# Designing a nanobody against an SRPBCC domain-containing protein

The target was an SRPBCC domain-containing protein from Chitinophagaceae.

Target sequence: MIVKTIFQEVIFNKVKASTLFELYTDPIQHEAATGAAAIISGRLGEPFNLYNGFCFGENIDLKVNQLIIQSWRTDGWPEGFDDSVVVIKLIEQDENTLLYLTHANVPSALAASLHNGWHQFYWNKWKAYLQIKNSSGT

Starting nanobody, numbered sequentially along the chain: QVQLQESGGGLVQAGGSLRLSCAASAAISGSNGVGWYRQAPGKERAAAAAANSRGRTAAADSVKGRFTISRDNAKNTVYLQMNSLKPEDTAVYYCAANKYYRPGEIYWGQGTQVTVSS

Here is the predicted structure of the unmutated complex.
């Protein structure tokens, strides 16, 4: 069984860490930003179901506005593979926030698509959402 | 193409129970995530409960402990058991299932009305 780790660094200009943390852990904001329904909370040990059931797992650890660690898999996960682990770390730098993604224990066959999927279905969606929200003056 | 049809909605008094059913026109294998969503008057559609392909379930905070999602793969049917109903649960309830391994692409049902009176 061959697994890989995905590493990403993404900068969000003029965005607070609390904003990004809530985009992920608040189910209303999660859906507003991605366009897909989410069941998730900011509570330790709770199960989540994101992107209308495509992504699911449990919260392993959460540090408000700083760290999210989850067990994680998708529909169609290759048989015999354990859950992956998603780590999202948020670091404020000046007026910006740097997001570090470490997505470990990923079946090697899914690594490229999941790497692109984080950008396509989360970071790009978040950036577009936040630009519209800031433009409305609220 | 999969078609989903909800049934079991209706009028119920607060504190009561309902069981919603969602029949699929084609096999929804255990590899598809499924969910129940609701849209209350004047609000956006939001997830109420979901089950992944491994049988793990999740429920929104507003319904946790009261609503239970289940499925019967032999009958291609998804259920939502709704207990201890409140007027705030009044909504159109939609069944949903993922398209094959396509995030954000979903088969939706047509919806069934649930009305909870005080």
């Amino acid at each position: 069984m061959i697994v890989k780790t995905i590493f990403q660094e993404v900068i969000f200009n003029k965005v607070k860490a609390s904003t990004l943390f809530e985009l992920y852990t608040d189910p209303i904001q999660h859906e507003a930003a991605t366009g897909a329904a989410a069941i998730i909370s900011g509570r330790l040990g709770e199960p989540f179901n994101l992107y209308n059931g495509f992504c699911f797992g449990e919260n392993i650890d959460l540090k408000v506005n700083q760290l999210i660690i989850q067990s994680w898999r998708t529909d169609g996960w290759p048989e015999g593979f354990d859950d992956s682990v998603v780590v999202i770390k948020l670091i404020e730098q000046d007026e910006n926030t740097l997001l570090y993604l470490t997505h470990a224990n990923v079946p090697s066959a899914l690594a490229a698509s999941l790497h692109n999927g984080w950008h396509q279905f989360y970071w790009n969606k978040w950036k577009a959402y936040l630009q519209i929200k800031n433009s409305s003056g609220t | 193409q999969v078609q989903l049809q909800e049934s079991g909605g209706g009028l119920v008094q607060a504190g009561g129970s309902l069981r919603l059913s969602c029949a699929a026109s084609a096999a929804i294998s255990g590899s598809n995530g499924v969910g129940w969503y609701r849209q209350a008057p004047g609000k956006e559609r939001a997830a109420a409960a979901a089950a992944n392909s491994r049988g793990r379930t999740a429920a929104a905070d507003s319904v946790k402990g009261r609503f239970t999602i289940s499925r019967d793969n032999a009958k291609n049917t998804v259920y939502l058991q709704m207990n201890s109903l409140k007027p705030e649960d009044t909504a159109v309830y939609y069944c949903a299932a993922n398209k094959y391994y396509r995030p954000g692409e979903i088969y939706w049902g047509q919806g069934t009305q649930v009305t909870v009176s005080s």

All structures and binding effects described here were computed, not measured.

Candidate 1. The binder's N32, in CDR1, only grazed the target's D75 and was changed to aspartate (N32D). Predicted affinity decreased sharply, and the starting design remained the running best. The variant had no reliable pose, but a plausible cause was repulsion between the new carboxylate and that of D75.

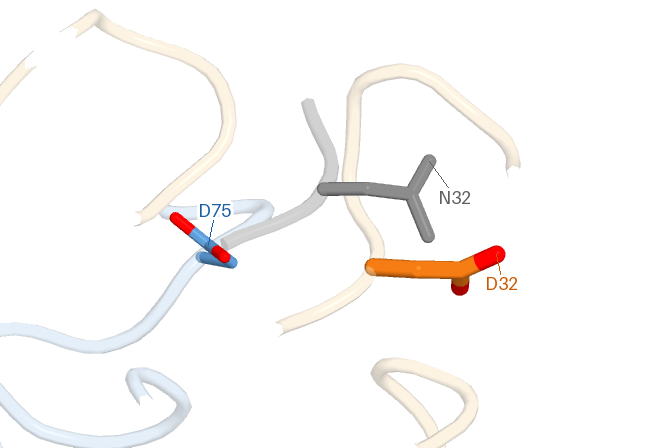
N32D beside the target's D75, with the old side chain in gray, the new one in orange and target residues in blue. Throughout, dashed lines are the polar contacts of just the one model drawn; the description keeps to bonds found in a majority of the models.

Candidate 2. N98Y replaced a CDR3 asparagine that hydrogen-bonded to the target's D75 and to the backbone of the target's N52. The calculation disfavored it, and the binder could no longer be placed with confidence. Tyrosine is much longer than asparagine and probably could not reproduce those close polar contacts.

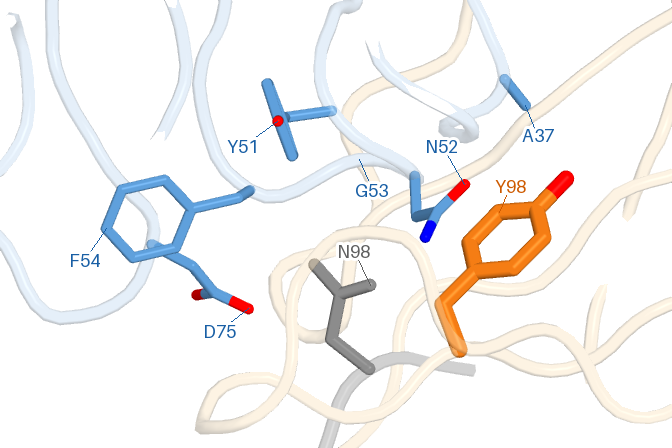
N98Y with the target's A37, Y51, N52, G53, F54 and D75.

Candidate 3. In CDR2, S53I put isoleucine in place of a serine that lay at the margin of the target's F56 and D75. The change was predicted to be strongly deleterious, and no dependable pose emerged. A branched, nonpolar side chain may have crowded this spot or shielded the charge of D75 from water.

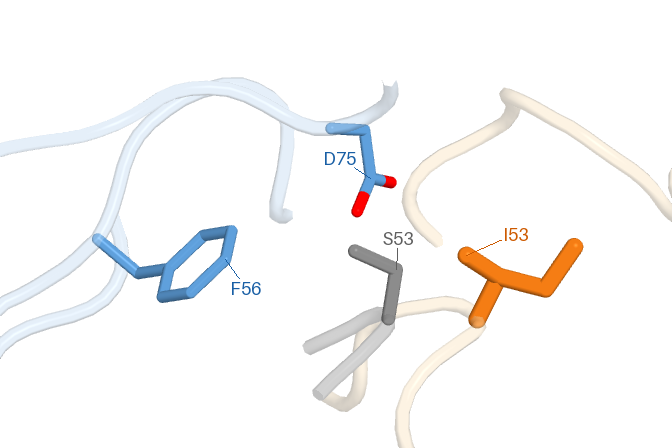
S53I near the target's F56 and D75.

Candidate 4. N98I exchanged the asparagine bonded to the target's D75 and N52 backbone for a hydrophobic residue of similar size. The modelled interaction got weaker, and the pose was uncertain. Together with the tyrosine result, this suggested that the site depended on a compact side chain able to form hydrogen bonds.

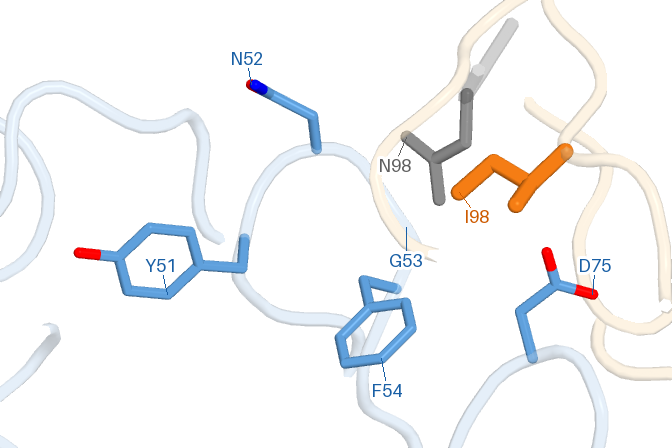
N98I among the target's Y51, N52, G53, F54 and D75.

Candidate 5. The CDR3 residue P103, which rested against the target's aromatic Y51, F54 and F121, became glycine (P103G). Predicted affinity decreased, so the starting design was still the running best. No trustworthy pose was found. Glycine offers neither proline's nonpolar ring nor its backbone rigidity, and either loss could have mattered.

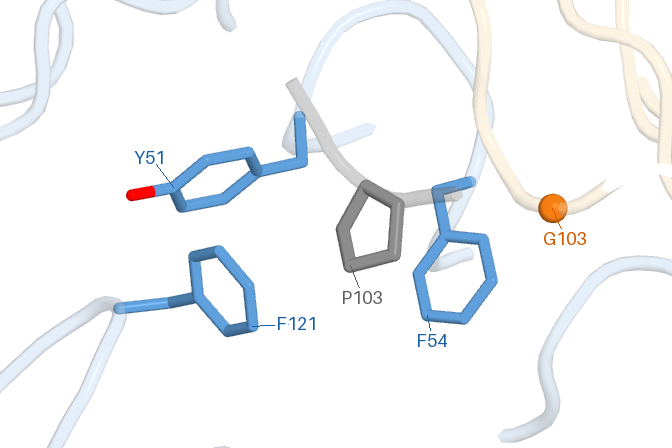
P103G laid onto the earlier design's pose, with the target's Y51, F54 and F121.

Candidate 6. Y100P introduced proline at a CDR3 position where tyrosine made no consistent contact with the target. The calculation favored the change, and this candidate became the running best. The proline had no lasting contact either, so the contacts did not explain the gain, which may have come indirectly through the loop.

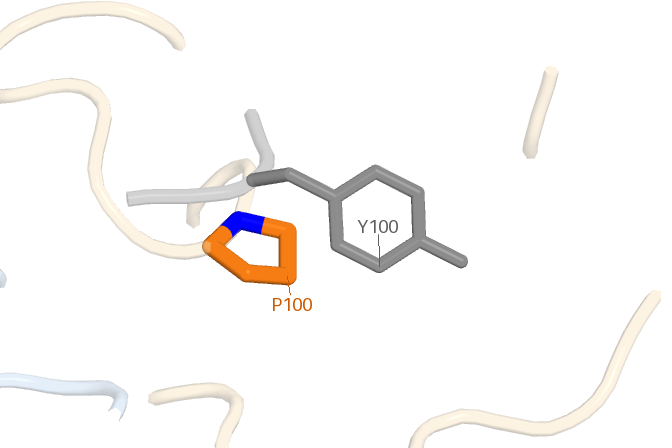
Y100P, with no target residue close enough to be drawn.

Candidate 7. A58S added a hydroxyl to a CDR2 alanine nestled against the target's I39, P47 and F48. The modelled interaction got much weaker, and the change was dropped. Serine kept the contact with I39 but lost P47 and F48. This nonpolar patch probably suited a methyl group better than a hydroxyl, which is costly to bury without a partner.

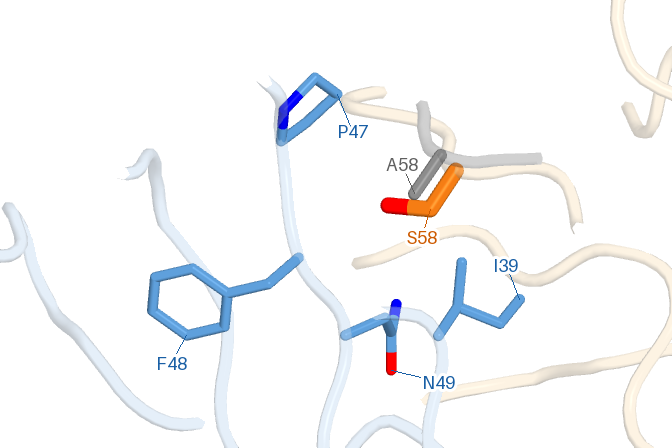
A58S with the target's I39, P47, F48 and N49.

Candidate 8. P103K placed lysine where the binder's proline, in the running best, leaned on the target's F54 and F121. This was predicted to be deleterious. Lysine still reached F54 but no longer F121. Like glycine, it lacked the compact, rigid ring that seemed to fit this aromatic surface.

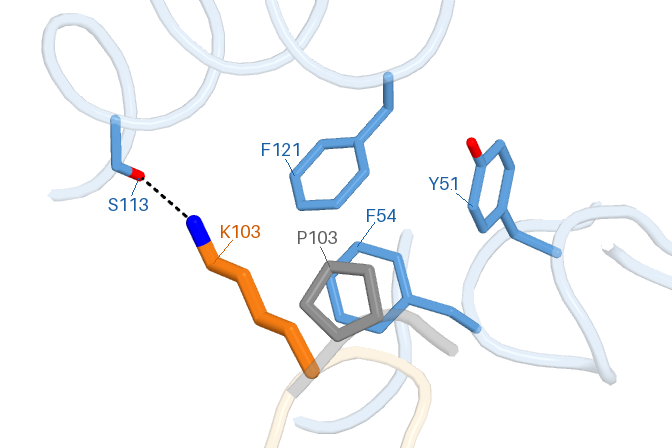
P103K with the target's Y51, F54, S113 and F121.

Candidate 9. R54D reversed the charge of a CDR2 arginine that sat close to the target's R73, also positive. Predicted affinity increased, and the change joined Y100P in the running best. The aspartate only brushed the target's F56 and R73, with no salt bridge, so relief from repulsion was the likeliest explanation.

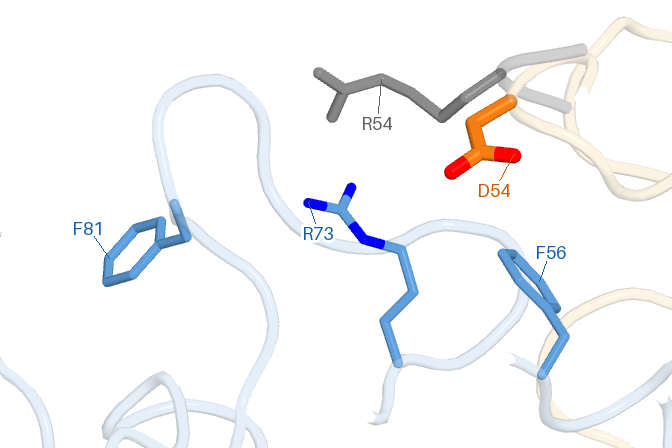
R54D near the target's F56, R73 and F81.

Candidate 10. R56S shortened another CDR2 arginine near the target's R73, one that also lay against the target's F56 and formed a salt bridge with D83. The change was disfavored by the calculation and was not kept. Serine retained only a faint contact with F56. The salt bridge and packing had apparently been worth more than any repulsion from R73 cost.

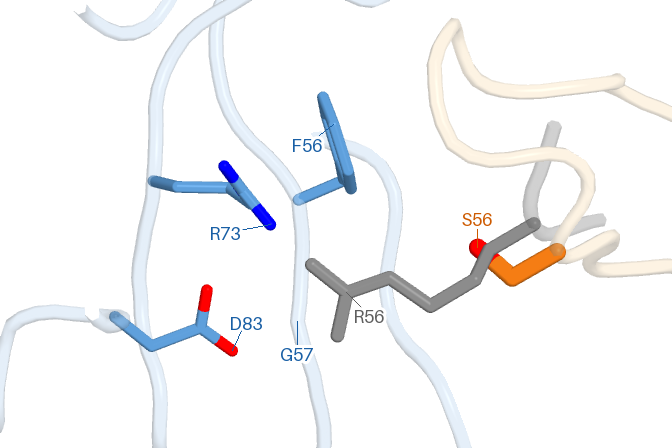
R56S with the target's F56, G57, R73 and D83.

Candidate 11. I106A trimmed a CDR3 isoleucine that pressed against the target's N52. The modelled interaction got stronger, and the running best now carried Y100P, R54D and I106A. Alanine made no persistent contact, and the binder's R56 lost its packing on the target's F56. However, the backbone of the binder's G104 gained hydrogen bonds to the target's Y51 backbone and to its N52. Removing bulk may have let the loop settle into position for them.

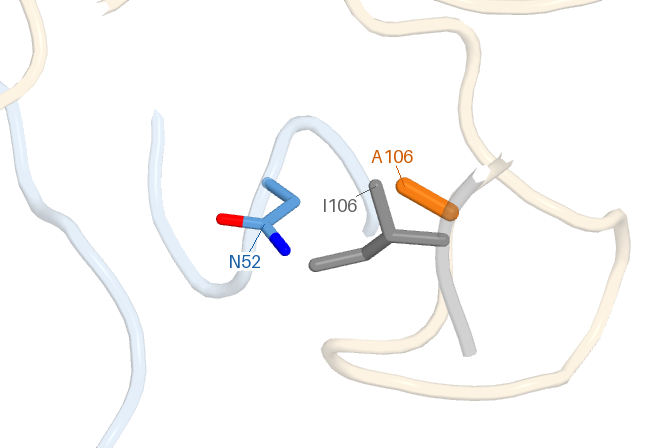
I106A beside the target's N52.

Candidate 12. P100F swapped the binder's proline, by now just within reach of the target's D75, for phenylalanine. The change was predicted to be neutral, and proline stayed. The new ring packed against D75 to no clear benefit. Since an aromatic residue did about as well as proline, rigidity alone was unlikely to explain the earlier gain over tyrosine.

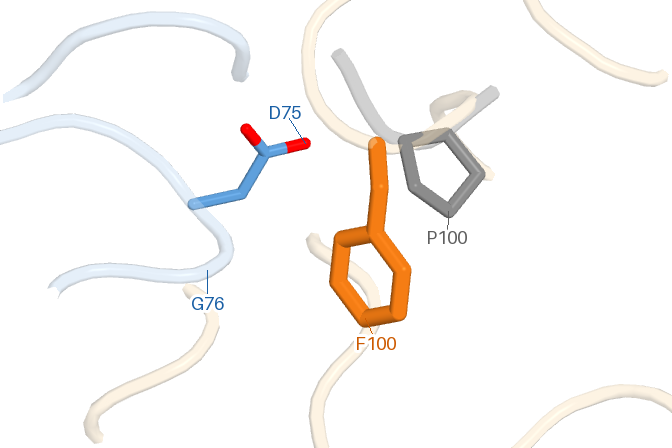
P100F with the target's D75 and G76.

Candidate 13. A59V enlarged a CDR2 alanine that made glancing contact with the target's I39. Predicted affinity was essentially unchanged, and the running best kept its alanine. Valine touched I39 just as lightly, suggesting that the extra carbons found little more surface to cover.

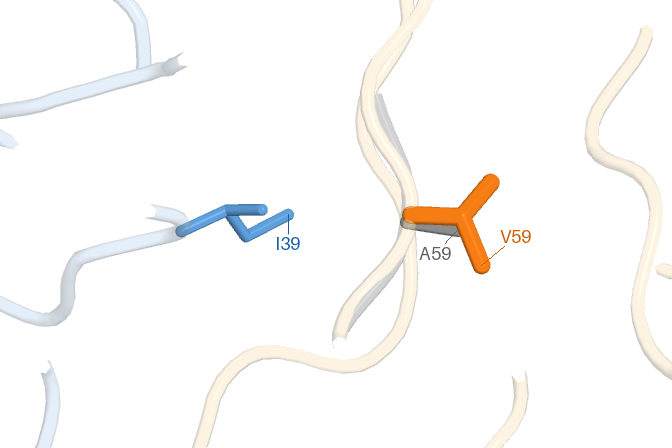
A59V near the target's I39.

Candidate 14. The binder's T57, a CDR2 residue that skimmed the target's P47, was replaced by tyrosine (T57Y). The change was predicted to be deleterious and was discarded. Tyrosine made no closer contact with P47. The binder's A58 gained packing on the target's F48, but the binder's N52 lost its hydrogen bond to the target's N49, so a shift in CDR2 may have been responsible.

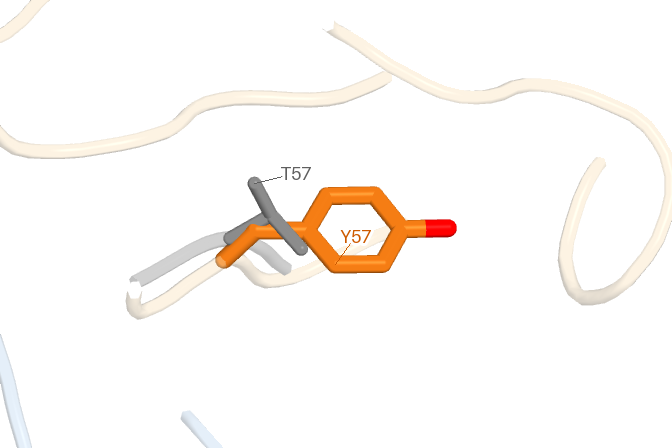
T57Y, with no target residue near enough to be shown.

Candidate 15. G104P substituted proline for the CDR3 glycine whose backbone hydrogen-bonded to the target's Y51 and N52. The modelled interaction got weaker, leaving the running best as it was. Proline packed against the target's Y51 and F121, but the hydrogen bonds were gone. It has no backbone NH to donate and restricts the shape of the chain, which probably outweighed the added packing.

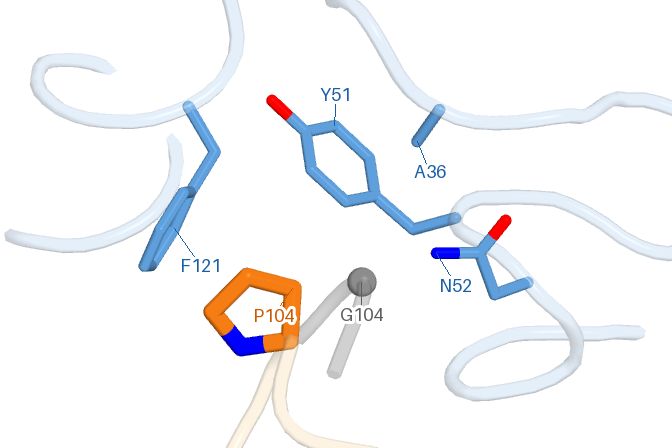
G104P with the target's A36, Y51, N52 and F121.

The best design overall was candidate 11, combining Y100P, R54D and I106A. It had a confidently modelled interface and a much higher predicted affinity than the starting design.

Final nanobody: QVQLQESGGGLVQAGGSLRLSCAASAAISGSNGVGWYRQAPGKERAAAAAANSDGRTAAADSVKGRFTISRDNAKNTVYLQMNSLKPEDTAVYYCAANKPYRPGEAYWGQGTQVTVSS

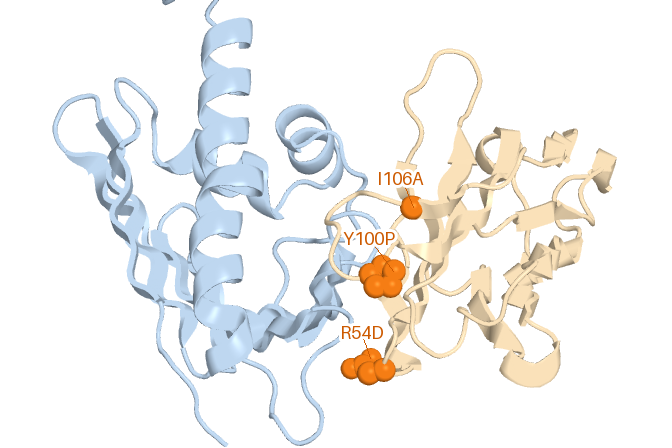
The whole final complex, with the target in pale blue, the binder in pale orange and the side chains that differ from the start as orange spheres.

Against this target, the predictions favored a CDR3 with compact residues and an accessible backbone. Proline was preferred at binder position 103, against the target's Y51, F54 and F121, and glycine at 104, where the backbone bonded to the target's Y51 and N52. Position 98 called for asparagine, which in the final model hydrogen-bonded to the target's D75 and G53 backbone. Alanine did better than isoleucine at 106, while position 100 accepted proline or phenylalanine.

In CDR2, the calculation favored a small nonpolar residue at 58 for the patch around the target's I39 and P47. Charge depended on the local partner: aspartate was preferred to arginine at 54, near the target's R73, but arginine was worth keeping at 56, where it reached D83. The binder's N52 added a hydrogen bond to the target's N49 and packing on F56.

Other contacts were never varied, so their importance remained untested. The binder's Y37, A47, A50 and Y101 lay against the target's A37, I39, N49 and G76, respectively. Its D61 and K64 formed salt bridges with the target's R43 and E46, although each also sat near a like charge.

The predictions argued most strongly against a negative charge at binder position 32 beside the target's D75, a bulky hydrophobic residue at 53 and a hydroxyl at 58. They also disfavored tyrosine at 57 and changes that gave up the hydrogen bonds at 98 or 104, even where the replacement offered new packing.